The binder covers a patch on a DUF4286 family protein from Micromonospora, a surface made of several strands, the edge of a helix and the neighbouring loops. The binder is a 65-residue minibinder that meets it with its first and third helices.

The target's sequence: MTAHRYAVLIALNEDDAEHWRGHVAADRVALTVEDSPRTVEGLRVTVVFVTPLAQRGERFCEVRAVLRRNLAKMRGASRAFHYLSEEPRP

The starting binder's sequence: SVRAQILSSLERYVDEMEDYSPEDRAAARRLIRETRNASEEEGKILFARLIQLLVKISTDLDAQQ

Backbone model:
């Protein structure tokens, strides 16, 4: 039909993303240590999950800025970013 | 728990989306509640369904423009 919207997981690296893959569902993954912001350029999104480690990646601010620009087209979508926290160990 | 925190964040997102129909908002809230009350394994399945529902709602809203 029309363009699909995506659920995105922003993670530090592949190991970080794999850890969180069992806890969240996402259509796309953006890595903040390795990936270019081009992986999310122009991507239409519904929700964005951000891992605790993602913010340590050199590219985090660039990835976030691209996704925020994409979201600016959505009326009322002020809370599309969902920051994940580490679960306390048993 | 991590899932409980994420579900609370998604509930606020659903409540604040002005363009959601009452029907879509209710369906999303119901699935959030079901996911919150489920076992760990069933919760993973329901969480994926919840995300798929949110993606579908947003995609359908885009198509109405």

Nothing here is measured in a lab: the structures are computed, and each outcome is a prediction drawn from them. Every round alters the binder and compares it with the baseline, the best design so far.

## Round 1: position 2

Were the binder to carry Val2Arg, how would it fare against the baseline? Far worse, by the prediction. Val2, at the start of the first helix, rests against the target's Trp20. With arginine there, no reliable bound structure emerges. A long, charged side chain probably makes a poor replacement for a compact hydrophobic one beside this ring.

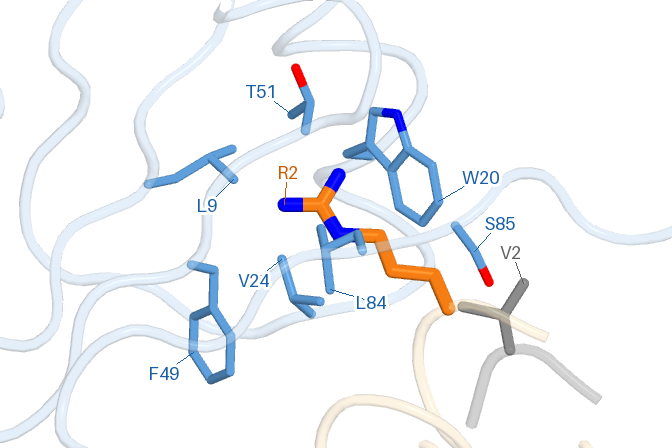
Val2Arg, laid onto the earlier design's pose, near the target's Trp20 and Val24, with the old side chain gray, the new one orange and target residues blue. The close-ups each come from a single predicted structure, whose polar contacts are dashed; the text goes by what most predictions agree on, which may be fewer bonds.

## Round 2: positions 17 and 54

Tighter or looser binding after Met17Phe/Leu54Ser? Much looser, as modelled. Met17, in the loop after the first helix, lies against the target's Gly76, while Leu54 in the third helix grazes the target's Thr46 and Val47. The variant has no dependable placement. Either the rigid ring or the loss of leucine's hydrophobic bulk could be responsible.

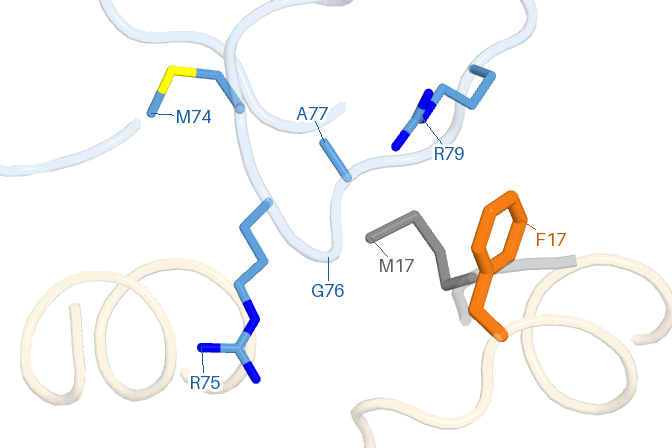
Met17Phe beside the target's Arg75, Gly76 and Arg79.

## Round 3: positions 16 and 54

Is Glu16Gln/Leu54Lys favourable or unfavourable for binding? The prediction is strongly unfavourable. Glu16, in the first helix, forms a salt bridge with the target's Arg79, which neutral glutamine cannot keep. Lysine meanwhile brings a charge near the target's Thr46 and Val47. The complex becomes uncertain, and we cannot separate the two effects.

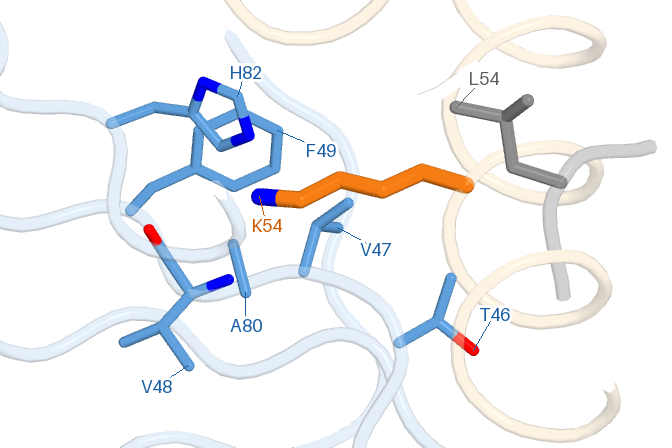
Leu54Lys, laid onto the earlier design's pose, near the target's Thr46, Val47 and Phe49.

## Round 4: position 55

True or false: Val55Tyr would boost affinity? False; predicted affinity falls steeply. Val55, in the third helix, lightly brushes the target's His4 through Ala7, Asp27 and Thr46. The tyrosine variant finds no convincing fit. Light contact need not mean spare room, and so many close neighbours probably leave too little for a ring.

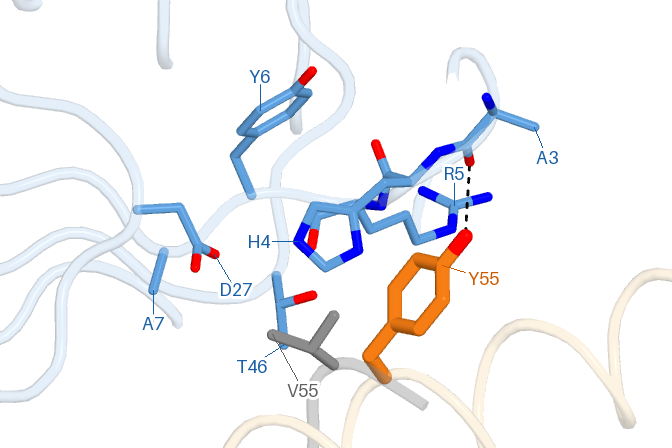
Val55Tyr among the target's His4, Arg5, Tyr6, Ala7, Asp27 and Thr46.

## Round 5: positions 10 and 63

How would a binder with Leu10Ile/Ala63Leu compare with the baseline? Likely worse. In the first helix, isoleucine leans on the target's His82 just as Leu10 does. Near the binder's far end, Leu63 turns a faint contact with the target's Thr2 into a fuller one. These contacts do not explain the decline, and neither substitution is tested alone.

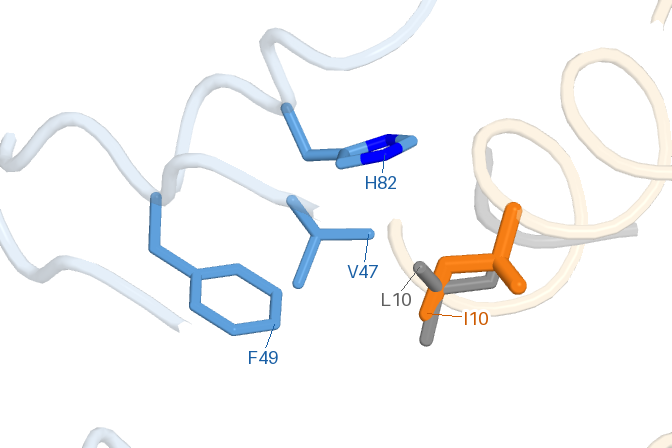
Leu10Ile near the target's Val47, Phe49 and His82.

## Round 6: positions 5 and 10

Does Gln5His/Leu10Gln tighten or loosen binding? It is expected to loosen it greatly. The binder's Gln5 hydrogen-bonds to the target's Ser85, and Leu10 offers a nonpolar surface to the target's His82. After the change, the binder cannot be placed with confidence. Histidine may miss the hydrogen bond, glutamine may be too polar for its site, or both.

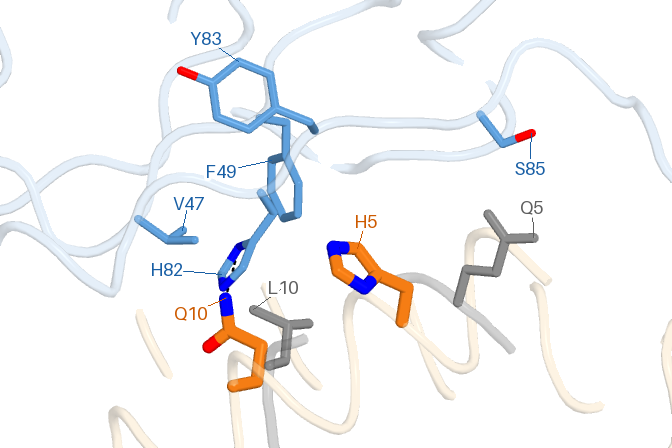
Gln5His and Leu10Gln with the target's Phe49, His82 and Ser85.

## Round 7: position 16

Would you call Glu16Tyr favourable or unfavourable? Neither; it looks neutral in the prediction, and the baseline stays. Tyrosine gives up the salt bridge to the target's Arg79 but still lies along that residue and also reaches the target's Gly76. The ring's contacts plausibly make up for the lost charge pair. Losing this bridge alone is therefore an unconvincing explanation of round 3.

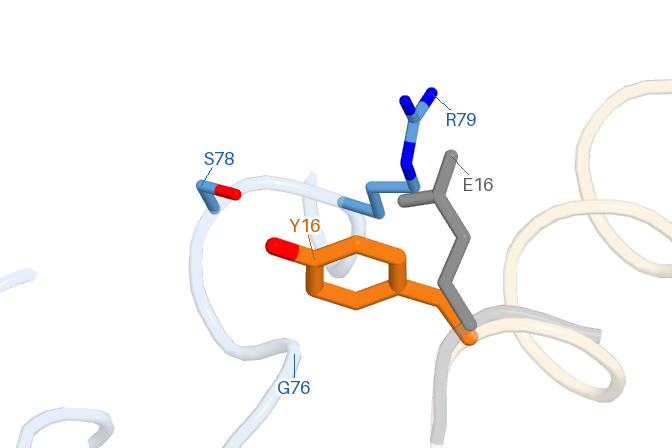
Glu16Tyr beside the target's Gly76, Ser78 and Arg79.

## Round 8: position 62

True or false: Asp62Gln raises affinity? False; computed affinity drops sharply. Asp62, late in the third helix, forms salt bridges with the target's Arg5 and Arg44. Glutamine leaves the binding arrangement unresolved. An amide can still make hydrogen bonds, so the likely problem is the missing negative charge between these arginines.

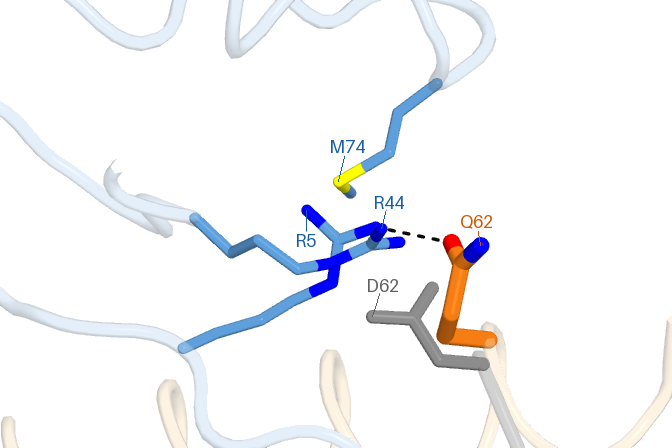
Asp62Gln near the target's Arg5 and Arg44.

## Round 9: position 12

If the binder carried Arg12Trp, how would it fare? Likely worse than the baseline. The binder's Arg12, in the first helix, sits close to the target's Arg79, like charge against like. Tryptophan removes that repulsion and keeps the contact, but the neighbouring Glu16 loses its salt bridge to Arg79. Since round 7 tolerates losing that bridge, this is at most a partial explanation.

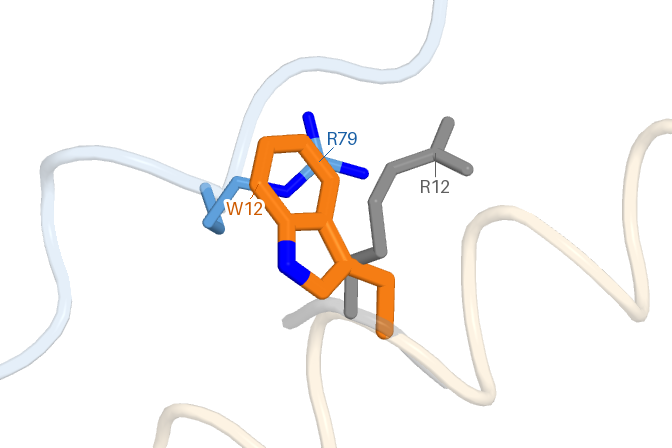
Arg12Trp next to the target's Arg79.

## Round 10: position 58

Tighter or looser with Ser58Tyr? Far looser, the prediction says. Ser58, in the third helix, nestles against the target's Arg5 and Thr46. With tyrosine, no trustworthy complex forms in the model. The site is probably too cramped for a large aromatic side chain.

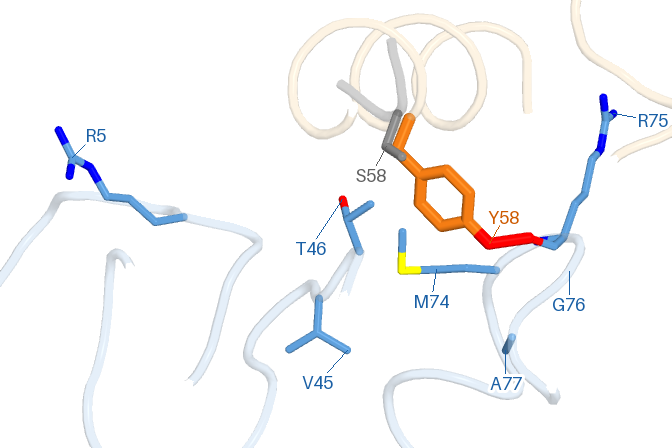
Ser58Tyr near the target's Arg5, Thr46 and Arg75.

## Round 11: position 9

Does Ser9Tyr help or hinder binding? It is predicted to hinder it severely. Ser9, in the first helix, touches the target's His82 and hydrogen-bonds to it. The variant's position on the target is left in doubt. Tyrosine also has a hydroxyl, but carries it much farther from the backbone, probably too far to serve the same partner.

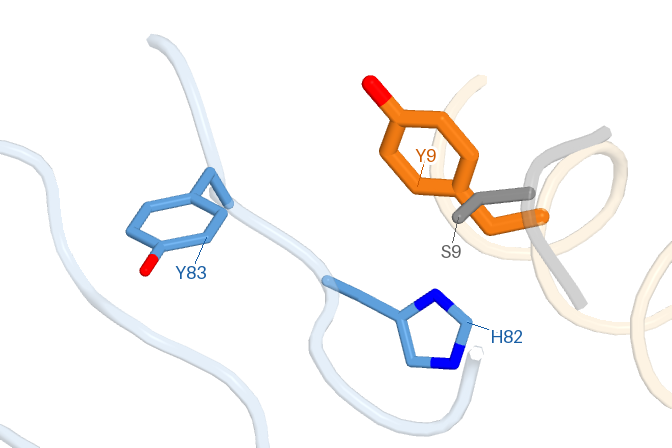
Ser9Tyr beside the target's His82 and Tyr83.

## Round 12: position 9

True or false: Ser9Met strengthens binding? False; predicted affinity goes down. Methionine keeps contact with the target's His82 but loses the hydrogen bond. Elsewhere, the binder's Phe47 parts from the target's Phe49, and the binder's Arg12 is no longer so close to the target's Arg79. Together with round 11, this suggests that position 9 suits a small hydrogen-bonding side chain.

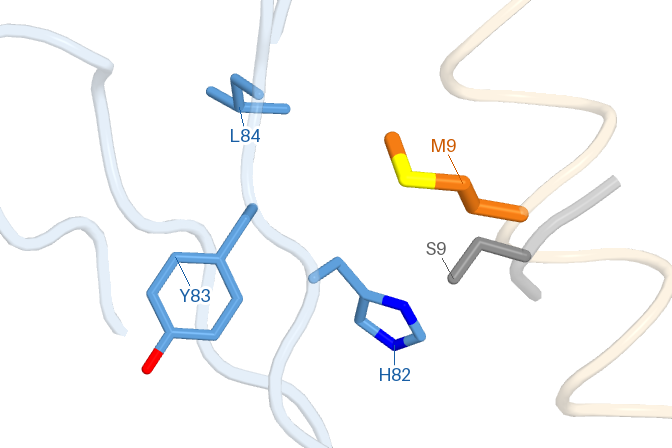
Ser9Met beside the target's His82, Tyr83 and Leu84.

## Round 13: position 58

How would a binder with Ser58Asp do? Likely better, and it becomes the baseline. Aspartate keeps serine's contacts with the target's Arg5 and Thr46, adding a salt bridge to the former and a hydrogen bond to the latter. Unlike tyrosine, it seems short enough to fit, and its charge complements the arginine.

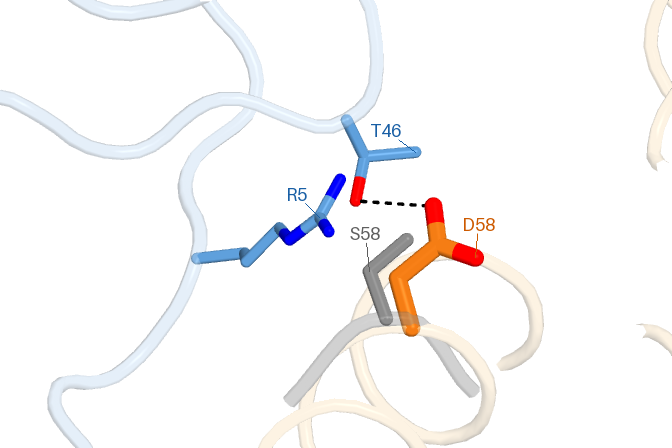
Ser58Asp with the target's Arg5 and Thr46.

## Round 14: positions 10 and 51

Should Leu10Tyr/Ile51Leu give tighter or looser binding? Much looser, as computed. In this baseline Leu10 meets the target's Phe49 and His82, while Ile51, in the third helix, meets its Ala25 and Phe49. The variant settles into no reliable arrangement. Both substitutions reshape the surface facing Phe49, and either could spoil the fit.

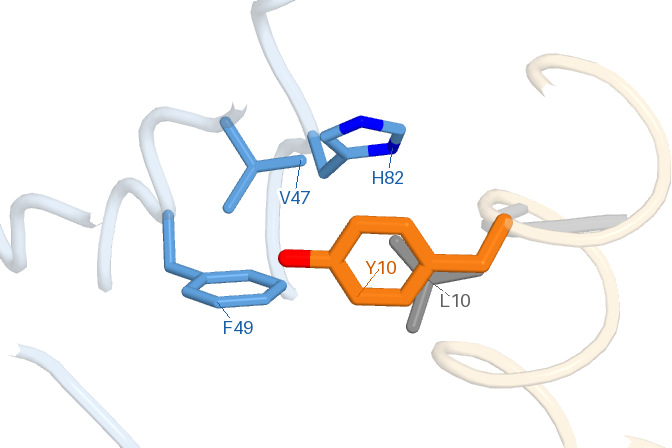
Leu10Tyr, laid onto the earlier design's pose, near the target's Val47, Phe49 and His82.

## Round 15: position 47

Is Phe47Met favourable or unfavourable? It is predicted to be favourable, and we carry it forward. Phe47, in the third helix, presses against the target's Val24, Ala25 and Phe49, whereas methionine only skims the target's His23. However, the binder's Ile6 now reaches His23 and its Ile51 reaches Val24. Removing the rigid ring may let these neighbours settle closer.

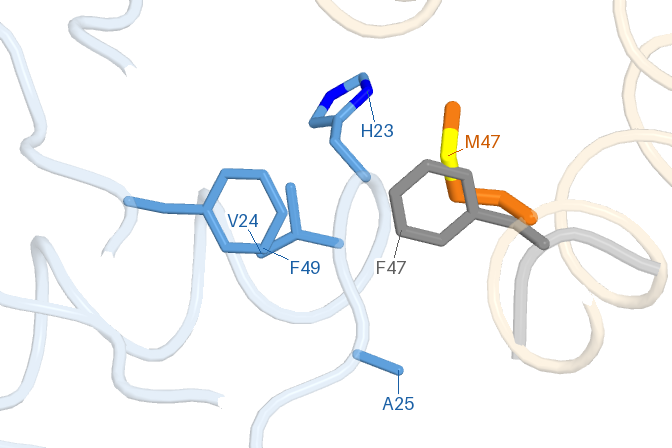
Phe47Met near the target's His23, Val24, Ala25 and Phe49.

## Round 16: positions 13 and 17

True or false: Tyr13Phe/Met17Gln would boost affinity? True; predicted affinity rises, and both substitutions join the baseline. In the first helix, phenylalanine gives up tyrosine's hydrogen bond to the backbone of the target's Thr46. It keeps the ring contacts with the target's Thr46, Arg79, Ala80 and His82, and adds Val47. Gln17 trades methionine's contact with the target's Gly76 for a hydrogen bond to the backbone of its Ser78. Either change, or both, may supply the gain.

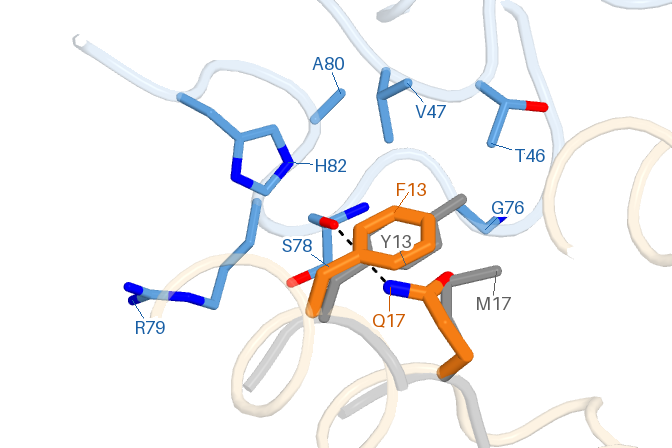
Tyr13Phe and Met17Gln with the target's Thr46, Val47, Ser78, Arg79 and His82.

## Round 17: positions 44 and 62

Were the binder to carry Lys44Gln/Asp62Ser, where would it stand? Likely far below the baseline. Position 44, in the third helix, hardly meets the target's Gly22 either way. Asp62 by now forms salt bridges with the target's Arg5, Arg44 and Arg75, and serine offers just a hydrogen bond to Arg5. The binder's Asp58 and Thr59 also lose some contacts. Given round 8, the missing charge at 62 is the likelier cause, though this pair does not isolate it.

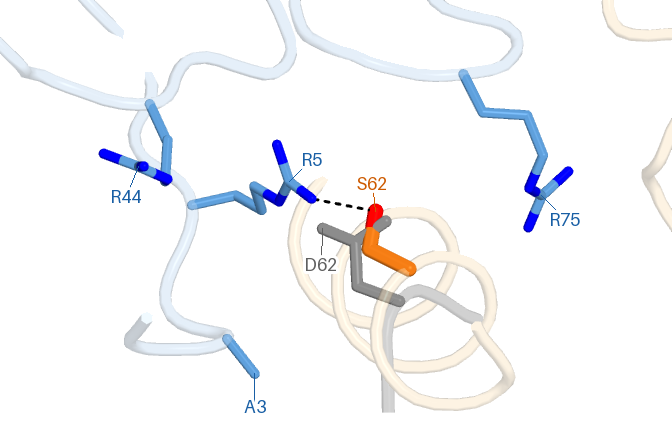
Asp62Ser near the target's Arg5, Arg44 and Arg75.

## Round 18: position 10

Tighter or looser after Leu10Asn? The modelled binding is far looser. Asparagine puts a polar amide where leucine lies against the target's Phe49 and His82, and no credible bound structure results. Every variant altering position 10 has fared worse, though only this one changes it alone. The site seems to prefer leucine's nonpolar character, and perhaps its shape too.

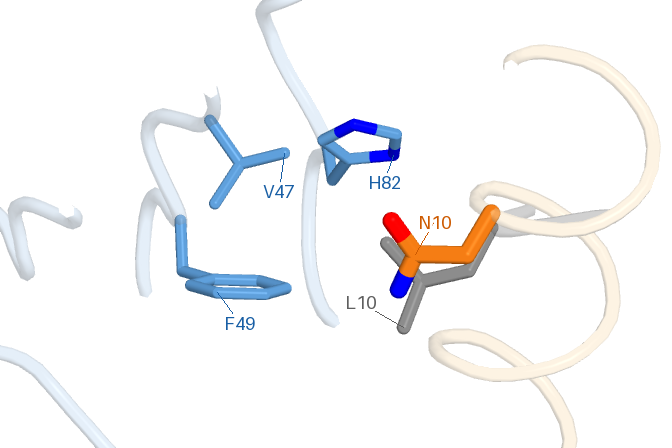
Leu10Asn, laid onto the earlier design's pose, near the target's Val47, Phe49 and His82.

## What this target wants

The best design comes from round 16 and carries Tyr13Phe/Met17Gln/Phe47Met/Ser58Asp. It is predicted to bind far better than the start, with a confidently modelled interface.

Its sequence: SVRAQILSSLERFVDEQEDYSPEDRAAARRLIRETRNASEEEGKILMARLIQLLVKIDTDLDAQQ

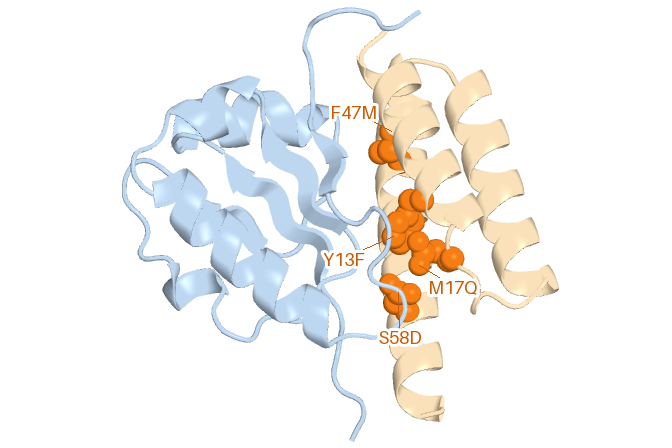
The whole final complex, with the target pale blue, the binder pale orange and the side chains that differ from the start as orange spheres.

The predictions favor short acidic side chains at binder positions 58 and 62, facing the target's Arg5, Arg44 and Arg75. The binder's Asp19 also pairs with Arg75 in the final model, though it is never varied.

Across the target's strands and helix edge, they favor well-fitted hydrophobic residues: the binder's Val2 by Trp20, Leu10 and Ile51 by Phe49, and a compact Val55. Methionine is preferred to phenylalanine at 47. The binder's Ser9 supplies a short hydrogen bond to the target's His82, while Phe13 and Gln17, supported only as a pair, provide a ring by Val47 and an amide by Ser78. Position 16 accepts glutamate or tyrosine.

The predictions argue against tyrosine at 9, 55 or 58, methionine at 9, tryptophan at 12, arginine at 2, a polar side chain at 10, and removing the negative charge at 62.